Target, a carboxypeptidase regulatory-like domain-containing protein from Sphingobacteriaceae: MIGIGAVLHEEISDYYIIPEIPFLLEERIEENIRHTELELLVTDSETGRAISNAMISLDSINRTAVCDDHGKVIIKEVITGDLILDVIVWGYKASSTEVFLSAWDRNTRHIKMIRNC

Starting binder, a nanobody (VHH): QVQLVESGGGLVQAGGSLRLSCAVSGRSFSNYLMGWFRQAPGKEREFVATIRGSDGSTLYADSVKGRFTISRDTAKNMVFLQMNSLKIEDTALYYCAVTMDLGGTLYLYEEFVLYWGQGTQVTVSS

This is the structural model for those sequences.
């Protein structure tokens, strides 16, 4: 069921369409297409161990986040497209990576950090 | 490709002035911390000054407060260091640097610098 107001993600399922419902559904569909989730895993490049408390910036959208004790973070409602992902944490060289986030795919990225000598 | 290119260094007599420039290309850092470090012969590189890209807040090392002024031109993607009342002790290689702004301190930690310039030499003679 595609493109009609009764599909407000199937929970409504009533096909009696009033003029305002199609407009609202179209707006929600466009918002979802333009946003996605980004899941990050940050590890030590030599040992493969997770790095807790790594600090992350998505500066092109002015967003920041901090990895958990498993080196992971999920950043929700990120606009799709090209972004620059910056990562800093004590003991490691700062990392800057270009990433492309798609509305159509899972967006997972594995950042491997190089220790300071 | 991101580049930070310093200029404006040179030889100057004690009590004189110099203005350093850092031209940034390849990326906008409007919401980052930008600033200057310096390294004198035989010494470790040290923090000099920071400017916050988002609101223009500044922080200076105690050794340069009142003599140095950091500023930026966002439209030209440049950062400047006006150095007045120069002392022989200010002789060093001066580096432009950029790091992430996490909303807290204005202090630039060398370990967290994302990009360095190549440096410009300032030599202060008596």
């Amino acid at each position: 069921m595609i493109g009609i107001g009764a599909v407000l993600h199937e929970e409504i399922s009533d096909y009696y369409i009033i003029p305002e419902i199609p407009f609202l559904l179209e707006e929600r569909i466009e918002e979802n297409i333009r946003h996605t989730e980004l899941e990050l895993l940050v590890t030590d490049s030599e040992t493969g161990r997770a790095i807790s408390n790594a600090m992350i910036s998505l500066d092109s959208i002015n967003r920041t986040a901090v990895c958990d004790d498993h080196g992971k973070v999920i950043i929700k409602e990120v606009i799709t497209g090209d972004l620059i992902l910056d990562v800093i944490v004590w003991g490691y060289k700062a990392s800057s990576t270009e990433v492309f986030l798609s509305a159509w795919d899972r967006n997972t990225r594995h950042i491997k950090m190089i220790r300071n000598c | 490709q991101v580049q930070l290119v310093e200029s404006g260094g040179g030889l100057v007599q004690a009590g004189g002035s110099l203005r350093l420039s850092c031209a940034v290309s390849g990326r906008s850092f409007s919401n980052y911390l930008m600033g200057w470090f310096r390294q004198a012969p035989g010494k470790e590189r040290e923090f000099v000054a920071t400017i916050r890209g988002s609101d223009g807040s500044t922080l200076y090392a105690d050794s340069v407060k009142g003599r140095f002024t950091i500023s930026r031109d966002t439209a030209k993607n440049m950062v400047f260091l006006q150095m007045n009342s120069l002392k022989i002790e200010d002789t060093a290689l001066y580096y432009c640097a950029v790091t992430m702004d996490l909303g807290g301190t204005l202090y630039l930690y060398e370990e967290f610098v994302l990009y360095w310039g190549q440096g410009t030499q300032v030599t202060v003679s008596s």

The site on the target is built from strand residues M55, I56, S57, N62, T64, I84, D86, V87, I88, S95 and S96, together with loop residues D59, V89, W90, Y92 and A94. It mixes nonpolar side chains with hydroxyl groups and acids. Residues are numbered sequentially along each chain, not by an antibody scheme.

All structures and effects on binding described here are computed, and none is measured. Each round makes one or two changes to the binder, working from the best design so far, and the variant is ranked against that design. The starting nanobody has no reliably predicted position on the target.

Round 1 makes the change Y109I in CDR3, and the variant ranks lower than the start. An aromatic ring and its hydroxyl give way to a smaller, branched aliphatic side chain. Neither design can be placed on the target with confidence, so contacts cannot explain the result. Y109 stays.

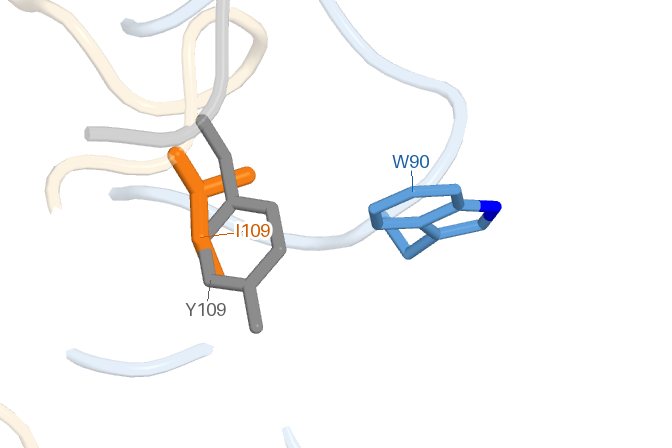
Y109I is shown with target W90, with the old side chain in gray, the new one in orange and the target in blue. Dashes in these pictures mark polar contacts in a single prediction; the description keeps to bonds found in a majority of the models.

Round 2 tries L114V, also in CDR3, and this design ranks lower. Valine keeps the position nonpolar but is shorter and branches closer to the backbone. The binder's placement is uncertain both before and after, which leaves the cause open. The starting sequence remains the best design so far.

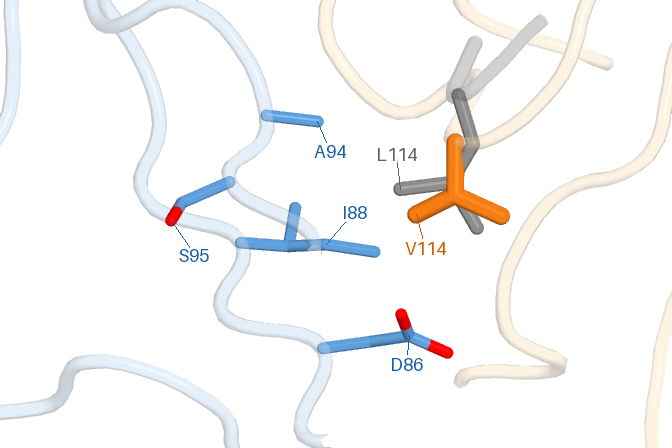
L114V is shown with target D86, I88, A94 and S95.

Round 3 combines E111D and F112L in CDR3, and the pair ranks higher. The nanobody now takes up a well-defined position in the model. Binder D111 lies against target W90, while binder L112 meets a nonpolar patch made of target M55, V89 and W90. Each change keeps the character of its position, acidic or hydrophobic, in a smaller side chain, which may let the loop settle closer around the tryptophan. Their separate shares of the gain are unknown, and both are carried forward.

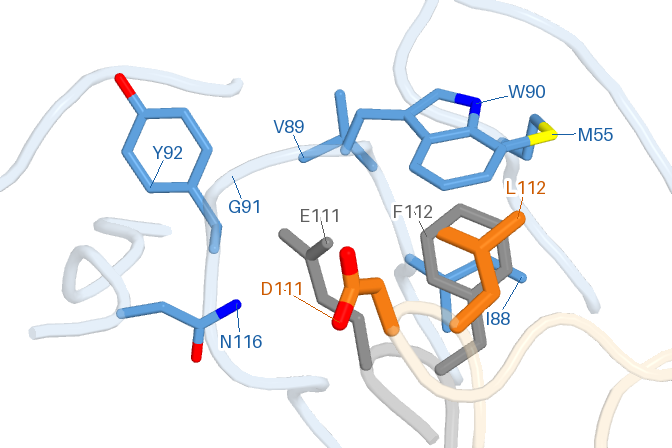
E111D and F112L are shown with target residues including M55, I88, V89 and W90.

Round 4 introduces M100F in CDR3, and the result ranks far lower. In the best design so far, binder M100 reaches across two target strands, touching M55, I56 and S57 on one and D86, V87 and I88 on the other. With phenylalanine there, the complex is no longer reliably predicted. A flexible, unbranched methionine can probably follow this surface in a way that a rigid ring cannot. M100 is retained.

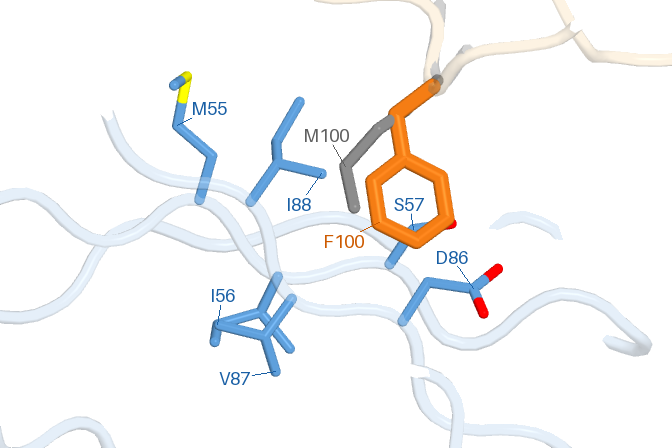
M100F is laid onto the earlier design's pose, with target M55, I56, S57, D86, V87 and I88.

In round 5, N31S in CDR1 comes with L112V in CDR3, and together they rank much lower. Beforehand, binder N31 rests against target N62, and binder L112 against target M55, V89 and W90. The variant has no dependable placement. Both side chains become shorter and may fall short of their partners, but the loss cannot be assigned to either one. Neither change is kept.

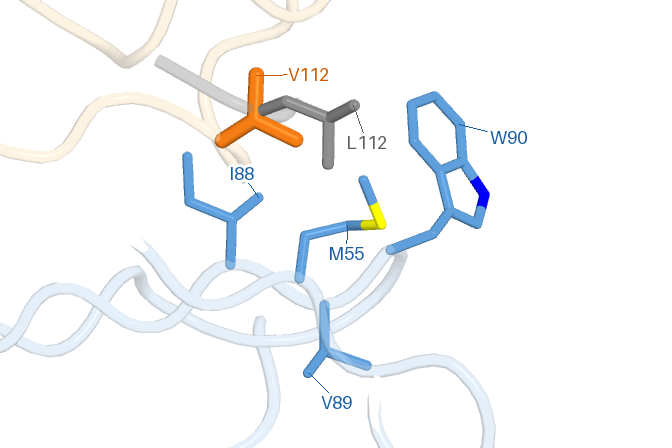
L112V is shown with target M55, I88, V89 and W90.

Round 6 pairs R27L in CDR1 with L112K, giving a design that ranks far lower. Binder R27 ordinarily forms salt bridges with target D59 and D86, makes a hydrogen bond to target S96 and lies along target I84. Leucine cannot supply those polar interactions, while lysine at binder position 112 would bring a charge to a nonpolar patch. Either mismatch could explain why the model no longer settles on a binding mode. Both changes are dropped.

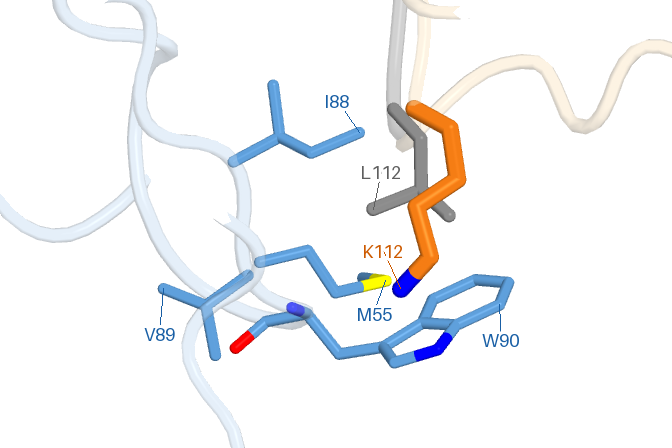
L112K is laid onto the earlier design's pose, with target M55, I88, V89 and W90.

Round 7 tests D111N alone, and it ranks far lower. The amide is close to aspartate in size and shape but has no charge, and the nanobody's position becomes uncertain with it. The contact of binder D111 with target W90 does not by itself explain so large an effect. The carboxylate may help to shape CDR3 or contribute electrostatically over a longer range. D111 stays.

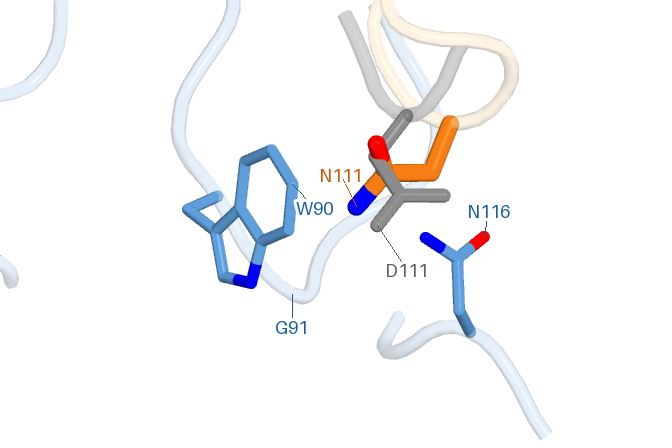
D111N is shown with target W90, G91 and N116.

With L112I in round 8, the design ranks much lower. Leucine's fit against target M55, V89 and W90 gives way to a complex that cannot be modelled with confidence. Isoleucine has the same atoms and similar hydrophobicity, but its branch sits next to the backbone. This single change suggests that the patch is sensitive to shape as well as to nonpolar character. L112 is kept.

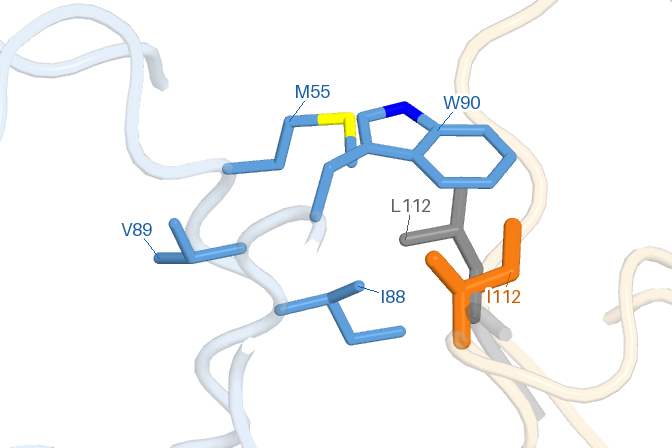
L112I is shown with target M55, I88, V89 and W90.

Round 9 makes Y32H in CDR1 along with L112G, and the combination ranks far lower. Binder Y32 normally hydrogen-bonds to target S57 and D86 and lies against target D59 and D86. The shorter histidine may not reach the same partners. Glycine removes the side chain at binder position 112 altogether and makes the backbone more flexible. The variant has no trustworthy geometry, the two effects cannot be separated, and both changes are discarded.

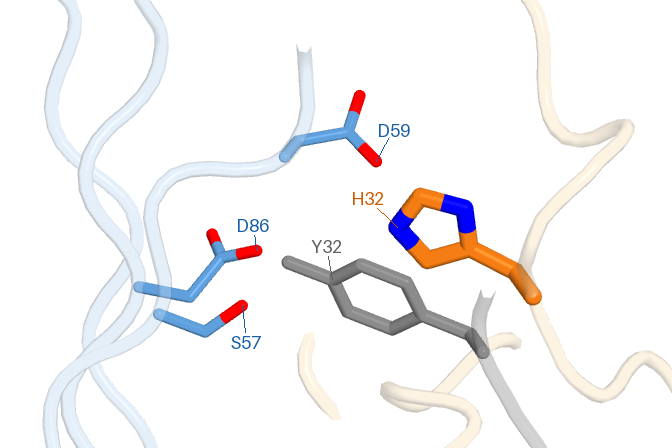
Y32H is shown with target S57, D59 and D86.

Round 10 tries R27N by itself, and the variant ranks far lower. Asparagine is polar but short and neutral, so it cannot reproduce the salt bridges to target D59 and D86, and a clear binding mode is lost. The likely requirement at this position is positive charge on a long side chain. The round 3 sequence remains the best design so far.

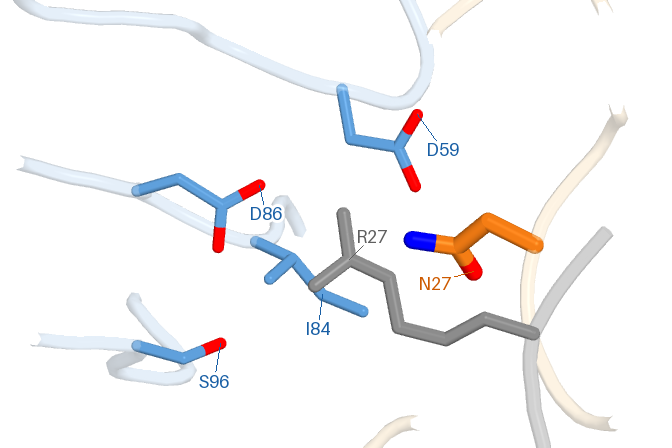
R27N is laid onto the earlier design's pose, with target D59, I84, D86 and S96.

In round 11 the change is V113I in CDR3, and the design ranks higher. Binder V113 only grazes target A94, and the isoleucine does the same, so the contacts do not account for the gain. The added carbon might improve packing within the loop while preserving its branching near the backbone. I113 is carried forward with D111 and L112.

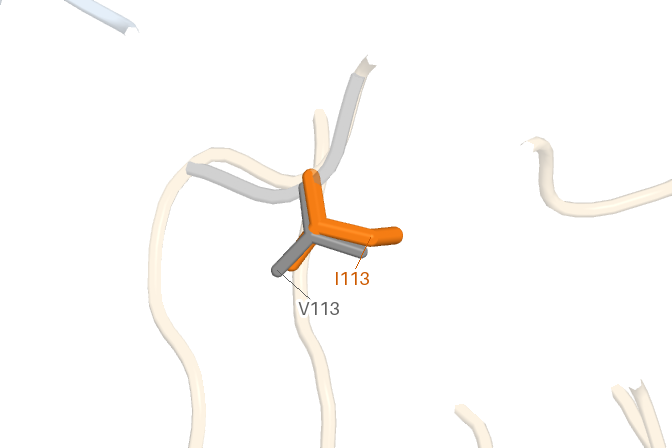
V113I is shown with no target residue close enough to be drawn.

Round 12 joins S28N in CDR1 to M100F, and the pair ranks lower. Binder S28 has no consistent target contact, and N28 just brushes target D59. Binder F100 keeps most of methionine's partners but loses target V87. In CDR1, N31 also parts from target N62, and Y32 no longer packs against target D86. The ring may shift how the nanobody sits, although this round alone cannot separate the changes. Neither is adopted.

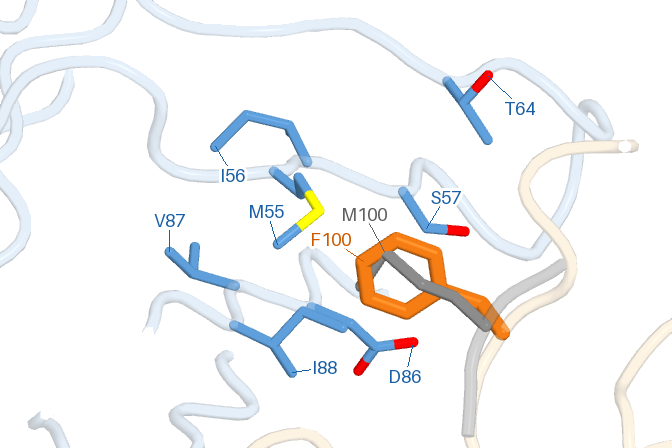
M100F is shown with target M55, I56, S57, T64, D86, V87 and I88.

Round 13 applies M100F alone to the design carrying I113, and it ranks far lower. Again the phenylalanine touches target M55, I56, S57, D86 and I88 but misses V87, and binder Y32 loses its packing against target D86. Those losses therefore arise without S28N, which may even have softened the penalty in round 12. A poor fit at binder position 100 appears to disturb CDR1, where Y32 shares target S57 and D86 with it. Methionine stays.

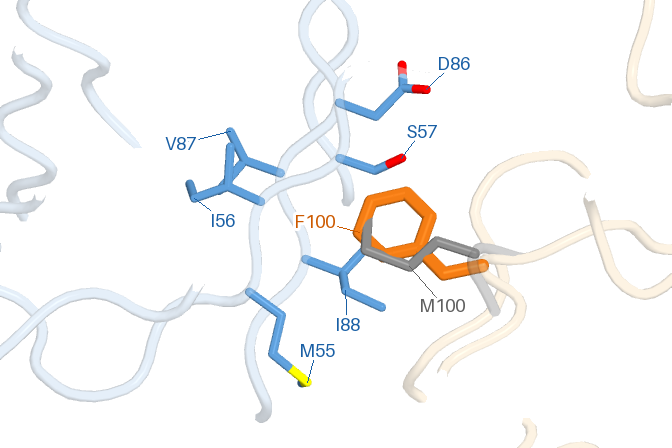
M100F is shown with target M55, I56, S57, D86, V87 and I88.

Round 14 brings L102P into CDR3, and the variant ranks lower. Leucine touches target M55 and T64, whereas proline reaches only M55. Binder L114 gains a contact with target A94, but binder N31, M100 and D111 lose theirs with target N62, I56 and W90, respectively. Proline restricts the backbone, and such scattered effects suggest a reshaped loop in addition to a shorter reach. L102 is retained.

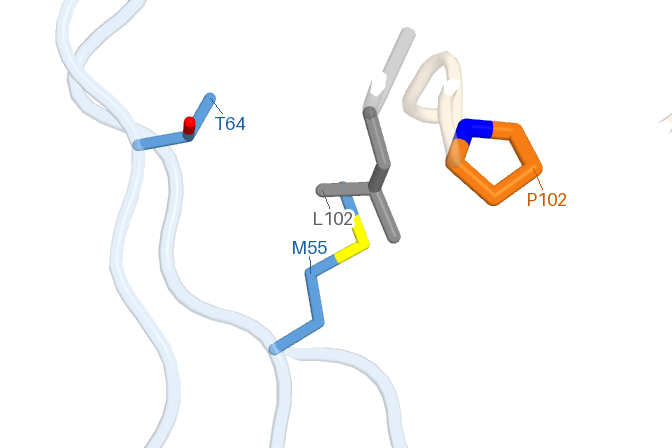
L102P is shown with target M55 and T64.

Y32F, the change in round 15, ranks far lower. Only the hydroxyl is removed. The ring still lies against target D59, but the hydrogen bonds to target S57 and D86 disappear, along with the packing against D86. Binder R27 also loses its hydrogen bond to target S96. The hydroxyl thus seems to hold together a polar network that extends beyond its own partners, and Y32 is kept.

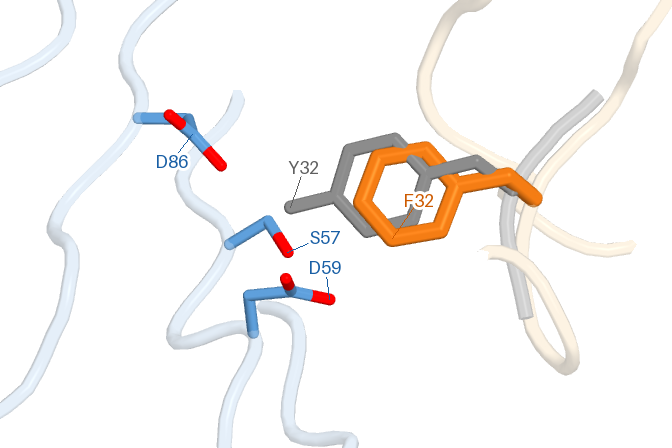
Y32F is shown with target S57, D59 and D86.

Round 16 makes E110A in CDR3, and the result ranks higher. Neither glutamate nor alanine keeps up any contact with the target, so direct interactions offer no explanation. Removing a negative charge may ease repulsion from a target rich in acidic residues, or alanine may better suit the conformation of the loop. A110 is kept.

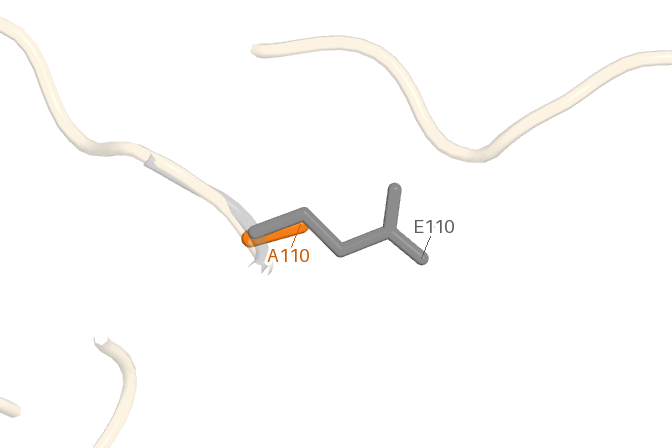
E110A is shown with no target residue near enough to be drawn.

The best design overall carries E110A, E111D, F112L and V113I. It ranks far higher than the start and has a confidently predicted interface.

Its sequence is: QVQLVESGGGLVQAGGSLRLSCAVSGRSFSNYLMGWFRQAPGKEREFVATIRGSDGSTLYADSVKGRFTISRDTAKNMVFLQMNSLKIEDTALYYCAVTMDLGGTLYLYADLILYWGQGTQVTVSS

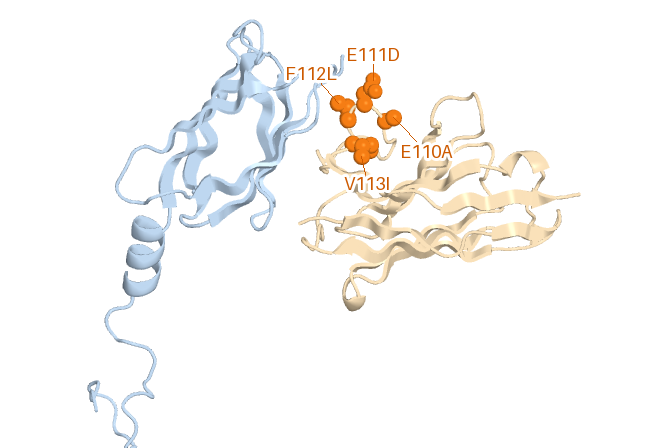
The whole final complex is shown with the target in pale blue, the binder in pale orange and the side chains that differ from the start as orange spheres.

Against this target, the predictions favor a binder with a polar grip from CDR1 and a closely fitted, largely nonpolar surface from CDR3. In CDR1, they favor arginine at position 27, long and positive enough to bridge target D59 and D86, and tyrosine at 32, whose hydroxyl bonds to target S57 and D86. Binder N31 adds a contact with target N62, though its contribution is not isolated.

In CDR3, the preference is for flexible methionine at 100 across the target strands, leucine at 102 against target M55 and T64, aspartate at 111 beside target W90, and leucine at 112 on target M55, V89 and W90. Binder Y109 and L114 meet target W90 and D86, respectively, in the final model, and smaller replacements for them rank lower in the starting design. Binder Y115 hydrogen-bonds to target S96 but is never varied. Alanine at 110 and isoleucine at 113 are favored despite little or no contact, so positions flanking the contact residues offer room for improvement.

The predictions argue against removing the binder's charge at 27 or 111, deleting the hydroxyl at 32, or placing phenylalanine at 100 or proline at 102. They also caution against treating similar side chains as interchangeable within this interface, where even isoleucine for leucine at binder position 112 ranks far lower.